The target is a syntaxin 6/10/61 N-terminal domain-containing protein from Malpighiales.

Target sequence: MASSFHEWESDPLFSAAEVVQDSSDRMESLFRRVLHQQSLVQSEHPDPRFLSSIEYHKRDLATILGTAKWQLEDFERAANSSIIANKSQTREDVISRHRQFIMAIREHINEVEKGVKGPSMGDSMRNSE

Starting minibinder sequence: SVAKTAEDLLKLPPKEIYENLKEIYEVLKENGKISPEAGELLSKFFNSGLSDEEIKKFVKKNKTKLQALLYFYWWIKA

Structure prediction before any mutation:
Amino acid sequence: MASSFHEWESDPLFSAAEVVQDSSDRMESLFRRVLHQQSLVQSEHPDPRFLSSIEYHKRDLATILGTAKWQLEDFERAANSSIIANKSQTREDVISRHRQFIMAIREHINEVEKGVKGPSMGDSMRNSE
Amino acid sequence: SVAKTAEDLLKLPPKEIYENLKEIYEVLKENGKISPEAGELLSKFFNSGLSDEEIKKFVKKNKTKLQALLYFYWWIKA
């Protein structure tokens, strides 16, 4: 039952992780929209306002990408500082959870970054298999 | 018990994946810590009647988001 205050409610590291997740979700949503709109351009002769909308969303995506990178870097530094401040067997488990969260977000950022800039290097690597 | 990471979640039988996601959803919702996007995603999952294979595909497709949800779940339960 409720026996004490929930430490996570006041932990700034928890809040920082929530900020990172929010940016990652917004990034994913906008990335999927850009990819979908780009596929429609290839299939149709689009209205000039449709093309302008794609460029708007791509600029927004670049901003969100930069924000997500900065927030992840800030979170990583805060998490590392928290790890150094604590020592116990639970530190290994905690370290693993922080690391896996950071890795998942970084992989997602990298995926979006490559998808926005185009797949030319990716195509070369695929063909060489 | 609930998987520690999205990688561990993928290793579970589909029935246990379902049960884990339901527990994660209920805990995060109860604590006001589920985003509208995550809530909608999981609600669709619970209501879609997915096959075992589709459940595995769902976890693979949403690995980043589920990793984040698991991360917050275990932080709250700690």
């Amino acid at each position: 039952m409720a026996s004490s205050f929930h430490e996570w409610e006041s932990d700034p590291l928890f809040s920082a992780a929530e900020v990172v997740q929010d940016s990652s979700d917004r990034m994913e949503s906008l990335f999927r929209r850009v990819l979908h709109q780009q596929s429609l351009v290839q299939s149709e002769h689009p209205d000039p306002r449709f093309l302008s909308s794609i460029e708007y969303h791509k600029r927004d995506l670049a901003t969100i990408l930069g924000t997500a990178k900065w927030q992840l870097e800030d979170f990583e530094r805060a998490a590392n500082s928290s790890i150094i401040a604590n020592k116990s067997q639970t530190r290994e488990d905690v370290i693993s959870r922080h690391r896996q969260f950071i890795m998942a977000i970084r992989e997602h950022i990298n995926e979006v970054e490559k998808g926005v800039k185009g797949p030319s290097m990716g195509d070369s690597m695929r063909n060489s298999e | 018990s609930v998987a520690k990471t999205a990688e561990d979640l993928l290793k579970l039988p589909p029935k246990e994946i379902y049960e884990n996601l339901k527990e994660i959803y209920e805990v995060l919702k109860e604590n006001g810590k589920i985003s509208p996007e995550a809530g909608e995603l999981l609600s669709k999952f619970f209501n879609s009647g997915l096959s075992d294979e589709e459940i595995k595909k769902f976890v693979k497709k949403n690995k980043t988001k589920l990793q984040a949800l698991l991360y917050f779940y275990w932080w709250i339960k700690a």

All structures and effects on binding described here are computed predictions, not measurements.

## Mutant 1

How does Ala68Pro alter the binder's interaction with the target? The predicted interaction is enhanced. Ala68, in the binder's fourth helix, touches target Gln21 and Phe101; proline keeps only Phe101. Elsewhere, binder Ser35 gains a hydrogen bond to target Asp25, while binder Lys65 loses its salt bridge there. A compact, rigid ring may help seat the helix. This mutant becomes the incumbent, the best design so far and the base for further mutations.

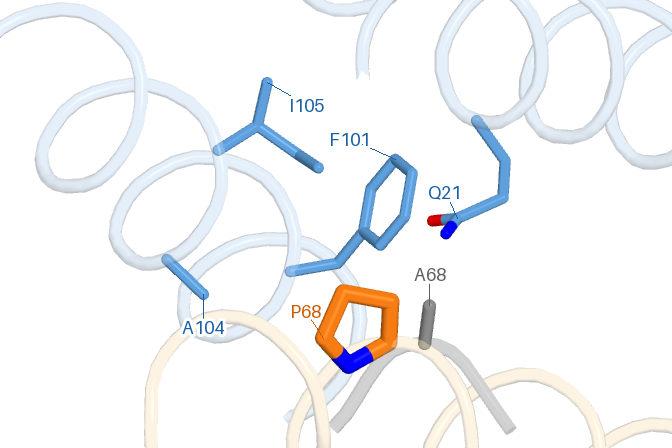
Ala68Pro near target Gln21 and Phe101, with the old side chain gray, the new one orange and target residues blue. Here and below, any dashes link polar atoms that lie close in one sampled model; the description keeps to bonds found in a majority of the models.

## Mutant 2

Is Asn31Leu + Ala78Tyr neutral for binding? No, it is predicted to be highly detrimental. Leucine rests against target Trp8, as Asn31 does from the binder's second helix. At the binder's tail, where alanine has no lasting contact, tyrosine only grazes target Asp93 and Arg97. These contacts do not explain the drop, and neither mutation can be singled out. The incumbent stays.

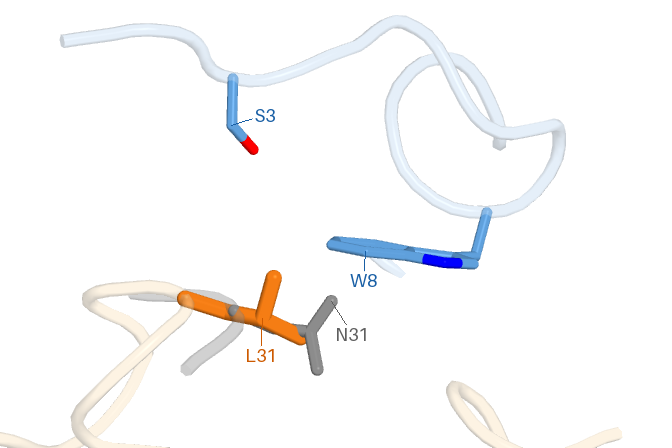
Asn31Leu beside target Ser3 and Trp8.

## Mutant 3

What consequence does Phe72Tyr have? Predicted binding becomes much weaker. Phe72, in the binder's fourth helix, nestles among target Phe14, Ala17, Glu18, Gln21 and Phe101. Tyrosine hydrogen-bonds to Gln21, but otherwise keeps only Phe14, and the binder shifts. This snug, partly nonpolar site probably accommodates an added hydroxyl poorly.

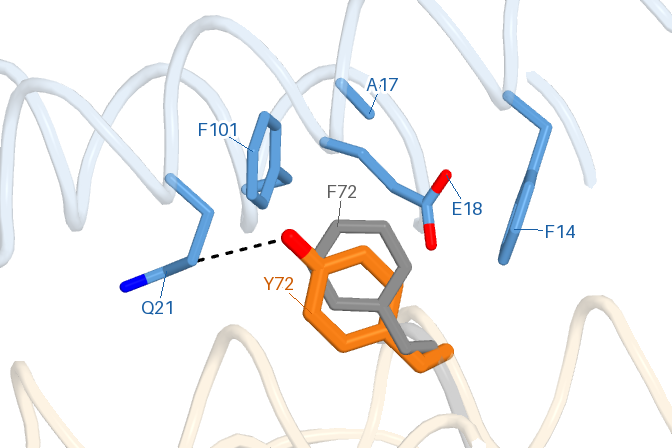
Phe72Tyr among target Phe14, Ala17, Glu18, Gln21 and Phe101.

## Mutant 4

Does Lys33Phe + Tyr71Gly cost us anything? Yes, a great deal of predicted binding is lost. In the incumbent, loop residue Lys33 lies against target Trp8 and Phe14 and forms a salt bridge with Glu18. Binder Tyr71, in the fourth helix, contacts target Arg97, His98 and Phe101. The mutant cannot be placed reliably on the target. Removing a charge and a large ring could both matter, but their shares are unknown.

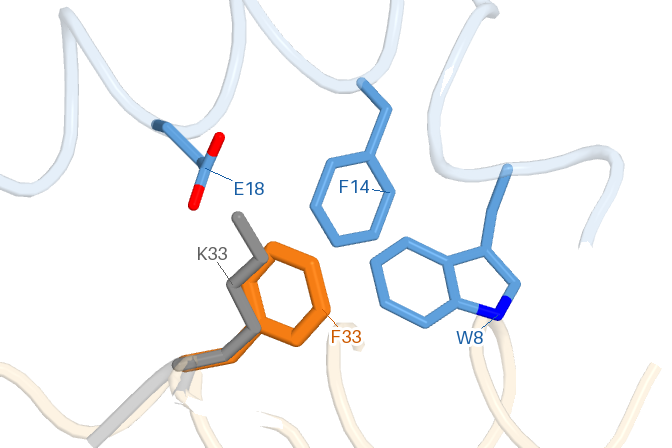
Lys33Phe, overlaid on the earlier pose, near target Trp8, Phe14 and Glu18.

## Mutant 5

How does Thr64His alter the interaction? It is predicted to be diminished. Thr64, in the binder's fourth helix, touches target Glu107 and His108. Histidine keeps both, reaches Ala104 and hydrogen-bonds to Glu111. The extra contacts bring no benefit, perhaps because this spot suits a smaller side chain.

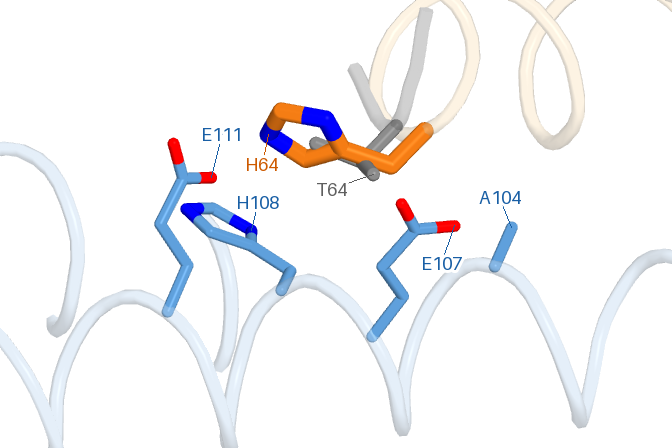
Thr64His near target Ala104, Glu107, His108 and Glu111.

## Mutant 6

Is Ile76His a neutral change? No, the prediction is strongly detrimental. Near the end of the binder's fourth helix, Ile76 sits against target Trp8 and Phe14. Histidine leaves both for target Phe5, and binder Asn31 also loses Trp8. That aromatic patch seems better served by a branched hydrocarbon than by a polar ring.

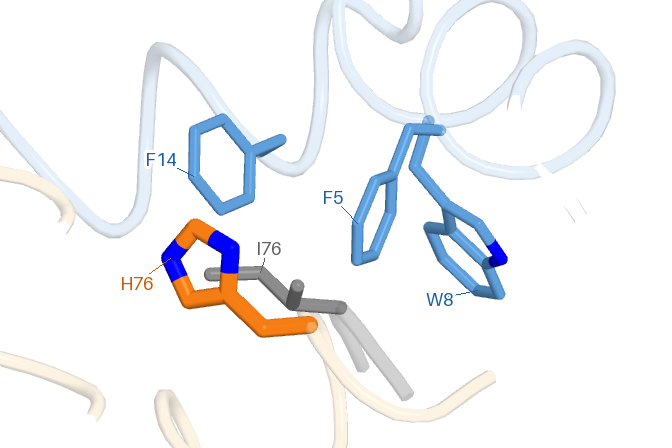
Ile76His near target Phe5, Trp8 and Phe14.

## Mutant 7

What does Tyr71Phe do to binding? Predicted binding becomes weaker. The binder's ring still meets target Arg97, His98 and Phe101, and now Ala17 too, but without the hydroxyl it cannot hydrogen-bond to His98. Binder Trp75 also loses touch with His98. The hydroxyl that is unwelcome at position 72 appears useful at 71.

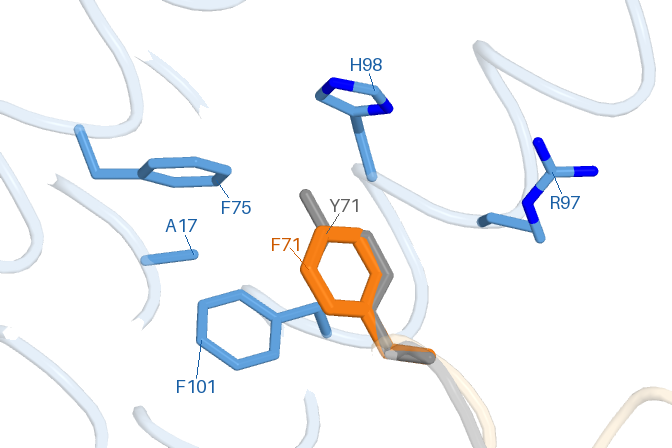
Tyr71Phe among target Ala17, Arg97, His98 and Phe101.

## Mutant 8

Does Glu37Asp cost any binding? Yes, the predicted loss is large. Glu37, in the binder's third helix, touches target Asp25 and forms a salt bridge with target Arg32. Aspartate, one carbon shorter, loses the bridge and holds its negative charge near Asp25. Trading attraction for repulsion is a plausible cause.

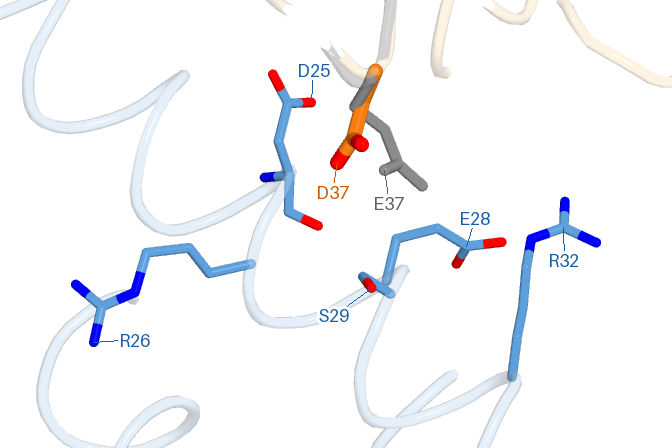
Glu37Asp near target Asp25 and Arg32.

## Mutant 9

How does Asn31Gln change the interaction? The modelled interaction is diminished. Both amides touch target Trp8, so the local contact offers little explanation. Elsewhere, binder Lys65 loses target His108, and like charges approach: binder Lys4 nears target Arg97, and binder Glu37 nears target Asp25. The longer side chain may subtly disturb the fit.

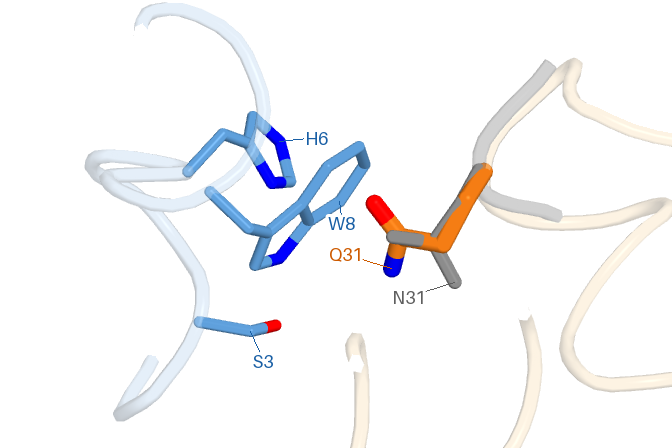
Asn31Gln near target His6 and Trp8.

## Mutant 10

Is Thr64Lys neutral? No, it is expected to be very detrimental. Lysine keeps target Glu107 and forms a salt bridge with Glu111, but gives up threonine's contact with His108. Neighboring binder Lys65 loses His108 too. As with histidine, a larger residue reaches Glu111 yet fares worse, which again suggests that threonine's compact shape matters.

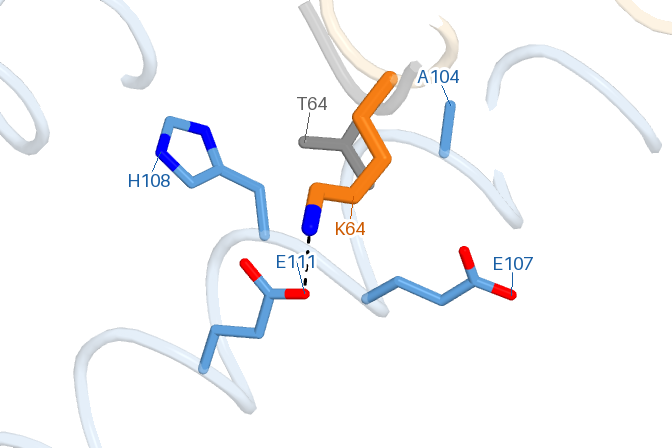
Thr64Lys near target Glu107, His108 and Glu111.

## Mutant 11

What follows from Glu37Asp + Pro68Lys? Predicted binding becomes far weaker. Binder Asp37 loses glutamate's bridge to target Arg32 and has no lasting contact. Lys68 keeps proline's partner, target Phe101, adds Gln21 and Ile105, and hydrogen-bonds to Ser24. Meanwhile, binder Thr64 comes away from target Glu107 and His108. Glu37Asp is already very costly alone, so lysine's own effect is unclear.

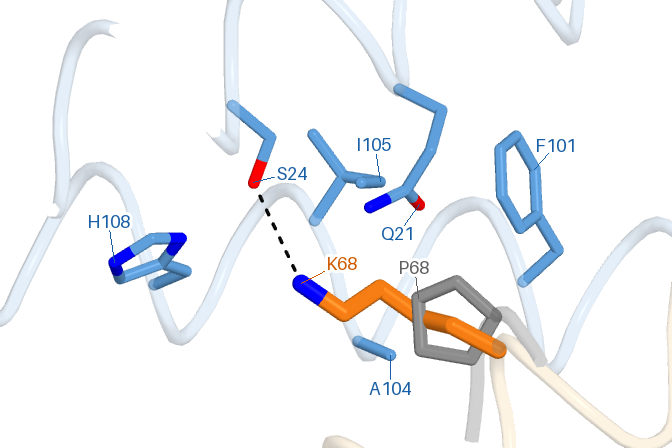
Pro68Lys near target Gln21, Ser24, Phe101 and Ile105.

## Mutant 12

Is there a price for Lys65Asn? Yes, much of the predicted binding is lost. From the binder's fourth helix, Lys65 touches target His108 and forms a salt bridge with Glu28, despite lying near the positive Arg32. Short, neutral asparagine only hydrogen-bonds to His108. Losing both reach and charge toward Glu28 probably outweighs that bond.

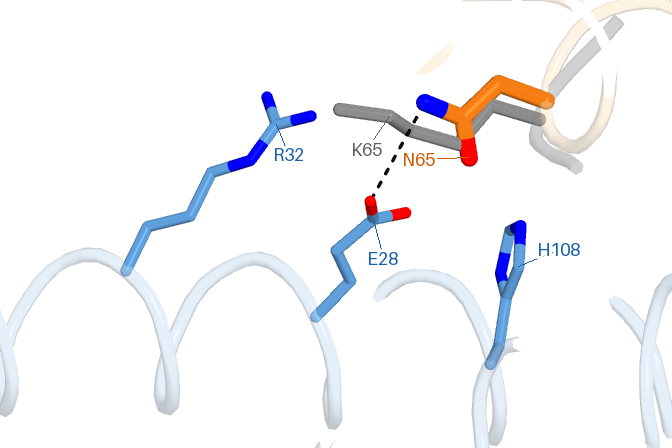
Lys65Asn near target Glu28, Arg32 and His108.

## Mutant 13

How does Lys33Tyr affect the interaction? It is greatly diminished in the prediction. Tyrosine keeps none of lysine's contacts with target Trp8, Phe14 and Glu18. The binder shifts, and its Ile76 loses target Phe14. Lysine seems to do a double job that a ring cannot, laying its hydrocarbon stem against aromatics while its charged tip meets Glu18.

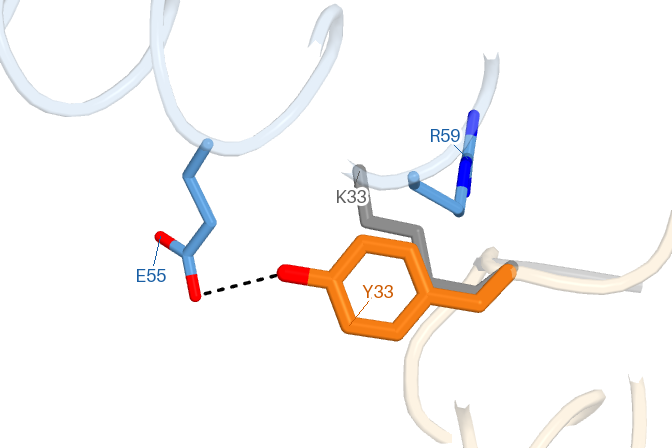
Lys33Tyr, with the old binder overlaid on the new pose, shown with target Glu55 and Arg59.

## Mutant 14

Is Lys65Arg neutral for binding? No, it is predicted to be beneficial. Arginine keeps lysine's salt bridge with target Glu28, its contact with His108 and its proximity to Arg32. With the partners unchanged, the gain may come from the broader charged group engaging them better. This mutant, which also carries Pro68, becomes the incumbent.

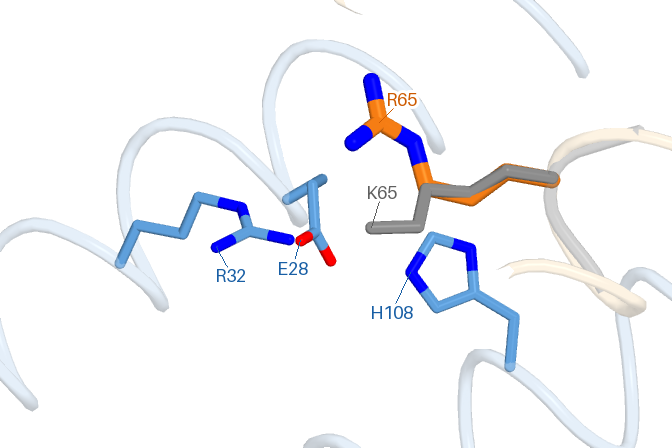
Lys65Arg near target Glu28, Arg32 and His108.

## Mutant 15

What consequence does Leu69Ala have? Predicted binding becomes weaker. Leu69, in the binder's fourth helix, only brushes target Gln21, and alanine has no lasting contact. Binder Thr64 loses target His108, although binder Glu37 gains a bridge to target Arg32. Leucine may matter indirectly, by supporting the helix's position.

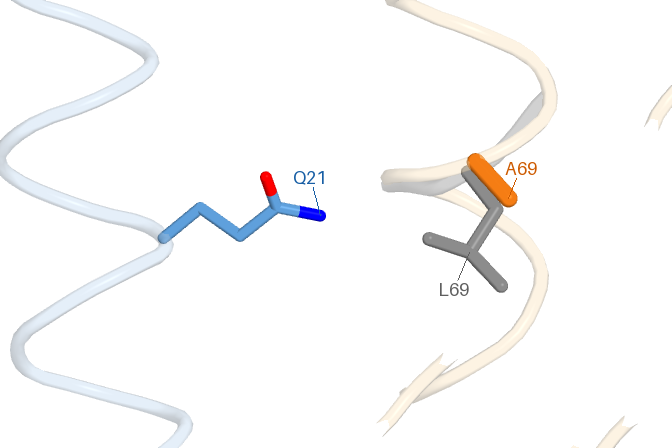
Leu69Ala beside target Gln21.

## Mutant 16

Does Leu69Phe cost us anything? Yes, predicted binding drops. Phenylalanine merely skims target Gln21, just as leucine does, so the contacts do not explain the loss. Since smaller and larger replacements both fare worse, leucine may best fit the binder's own packing.

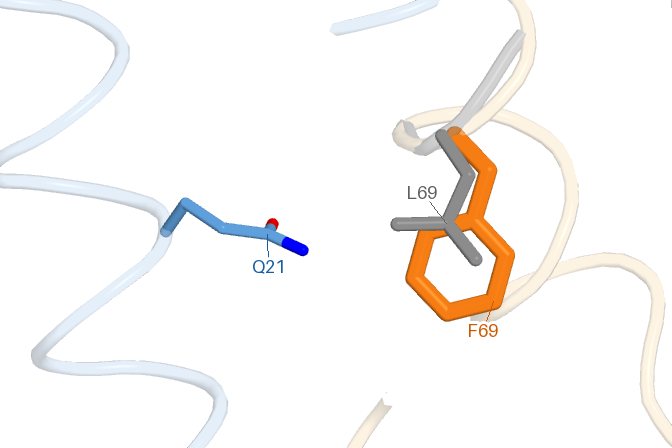
Leu69Phe beside target Gln21.

## Mutant 17

How does Val2Ile + Ala78Gln alter the interaction? The predicted interaction is enhanced. The positions lie in loops at opposite ends of the binder, and neither has a lasting target contact before or after. The contacts leave the gain unexplained, and neither mutation can take sole credit. Both join Arg65 and Pro68 in the new incumbent.

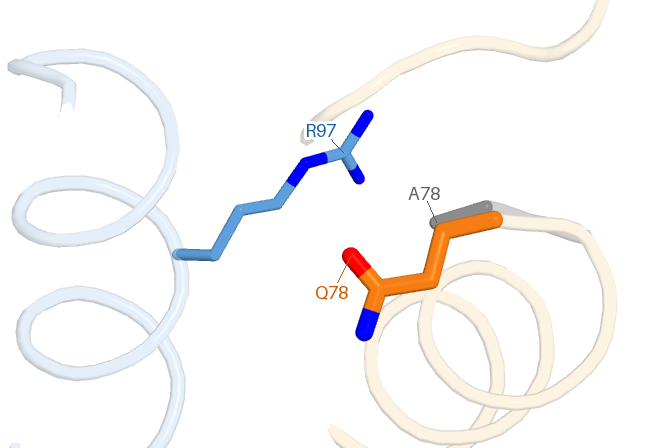
Ala78Gln shown with target Arg97.

## Mutant 18

Is Pro68Asn a neutral change? No, it is predicted to be detrimental. In the incumbent, Pro68 touches target Phe101 and Ala104. Asparagine keeps Phe101 and hydrogen-bonds to Gln21, but loses Ala104, while binder Thr64 slips off target Glu107 and His108. Proline's advantage over both alanine and asparagine suggests that its ring helps position this stretch of helix.

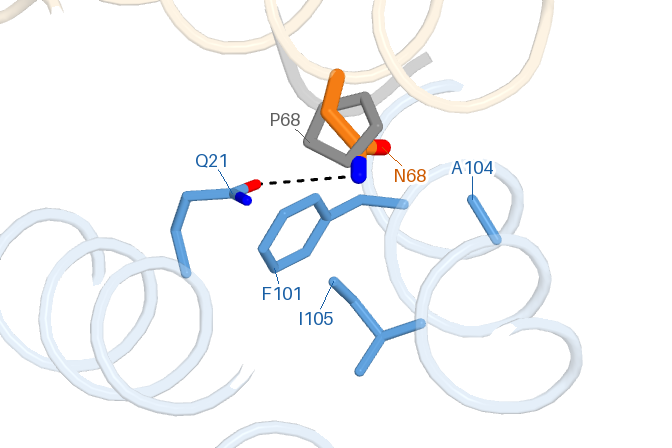
Pro68Asn near target Gln21, Phe101 and Ala104.

## What the predictions favor

The best design overall is mutant 17, carrying Val2Ile + Lys65Arg + Ala68Pro + Ala78Gln. It is predicted to bind far better than the start, with a confidently modelled interface.

Final sequence: SIAKTAEDLLKLPPKEIYENLKEIYEVLKENGKISPEAGELLSKFFNSGLSDEEIKKFVKKNKTRLQPLLYFYWWIKQ

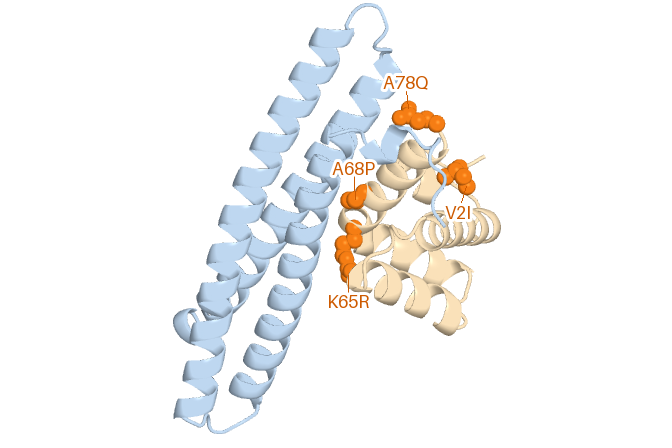
The final complex, with the target pale blue, the binder pale orange and side chains that differ from the start as orange spheres.

The binder's fourth helix carries most of the interface. The predictions favor phenylalanine at 72 between target Phe14 and Phe101, tyrosine at 71 to hydrogen-bond with target His98, and nonpolar isoleucine at 76 against target Trp8. Binder Trp74 contacts target Val94, Arg97 and His98, and binder Trp75 covers target Trp8, Leu13 and Phe14, though neither tryptophan is varied here. Earlier in the helix, compact threonine is favored at 64, rigid proline at 68 and leucine at 69.

Around this core, the predictions favor long, positive side chains facing the target's acids: binder Lys33 for Glu18 and binder Arg65 for Glu28. They also prefer asparagine to glutamine at binder position 31, and glutamate to aspartate at 37, although in the final design it is binder Glu40 that pairs with target Arg32.

The changes to avoid, on these predictions, are added polarity at binder positions 72 and 76, an aromatic ring at 33, bulk at 64, and shorter side chains at 37 and 65. A new hydrogen bond or salt bridge is not enough in itself, since several mutants gain one and still fare worse.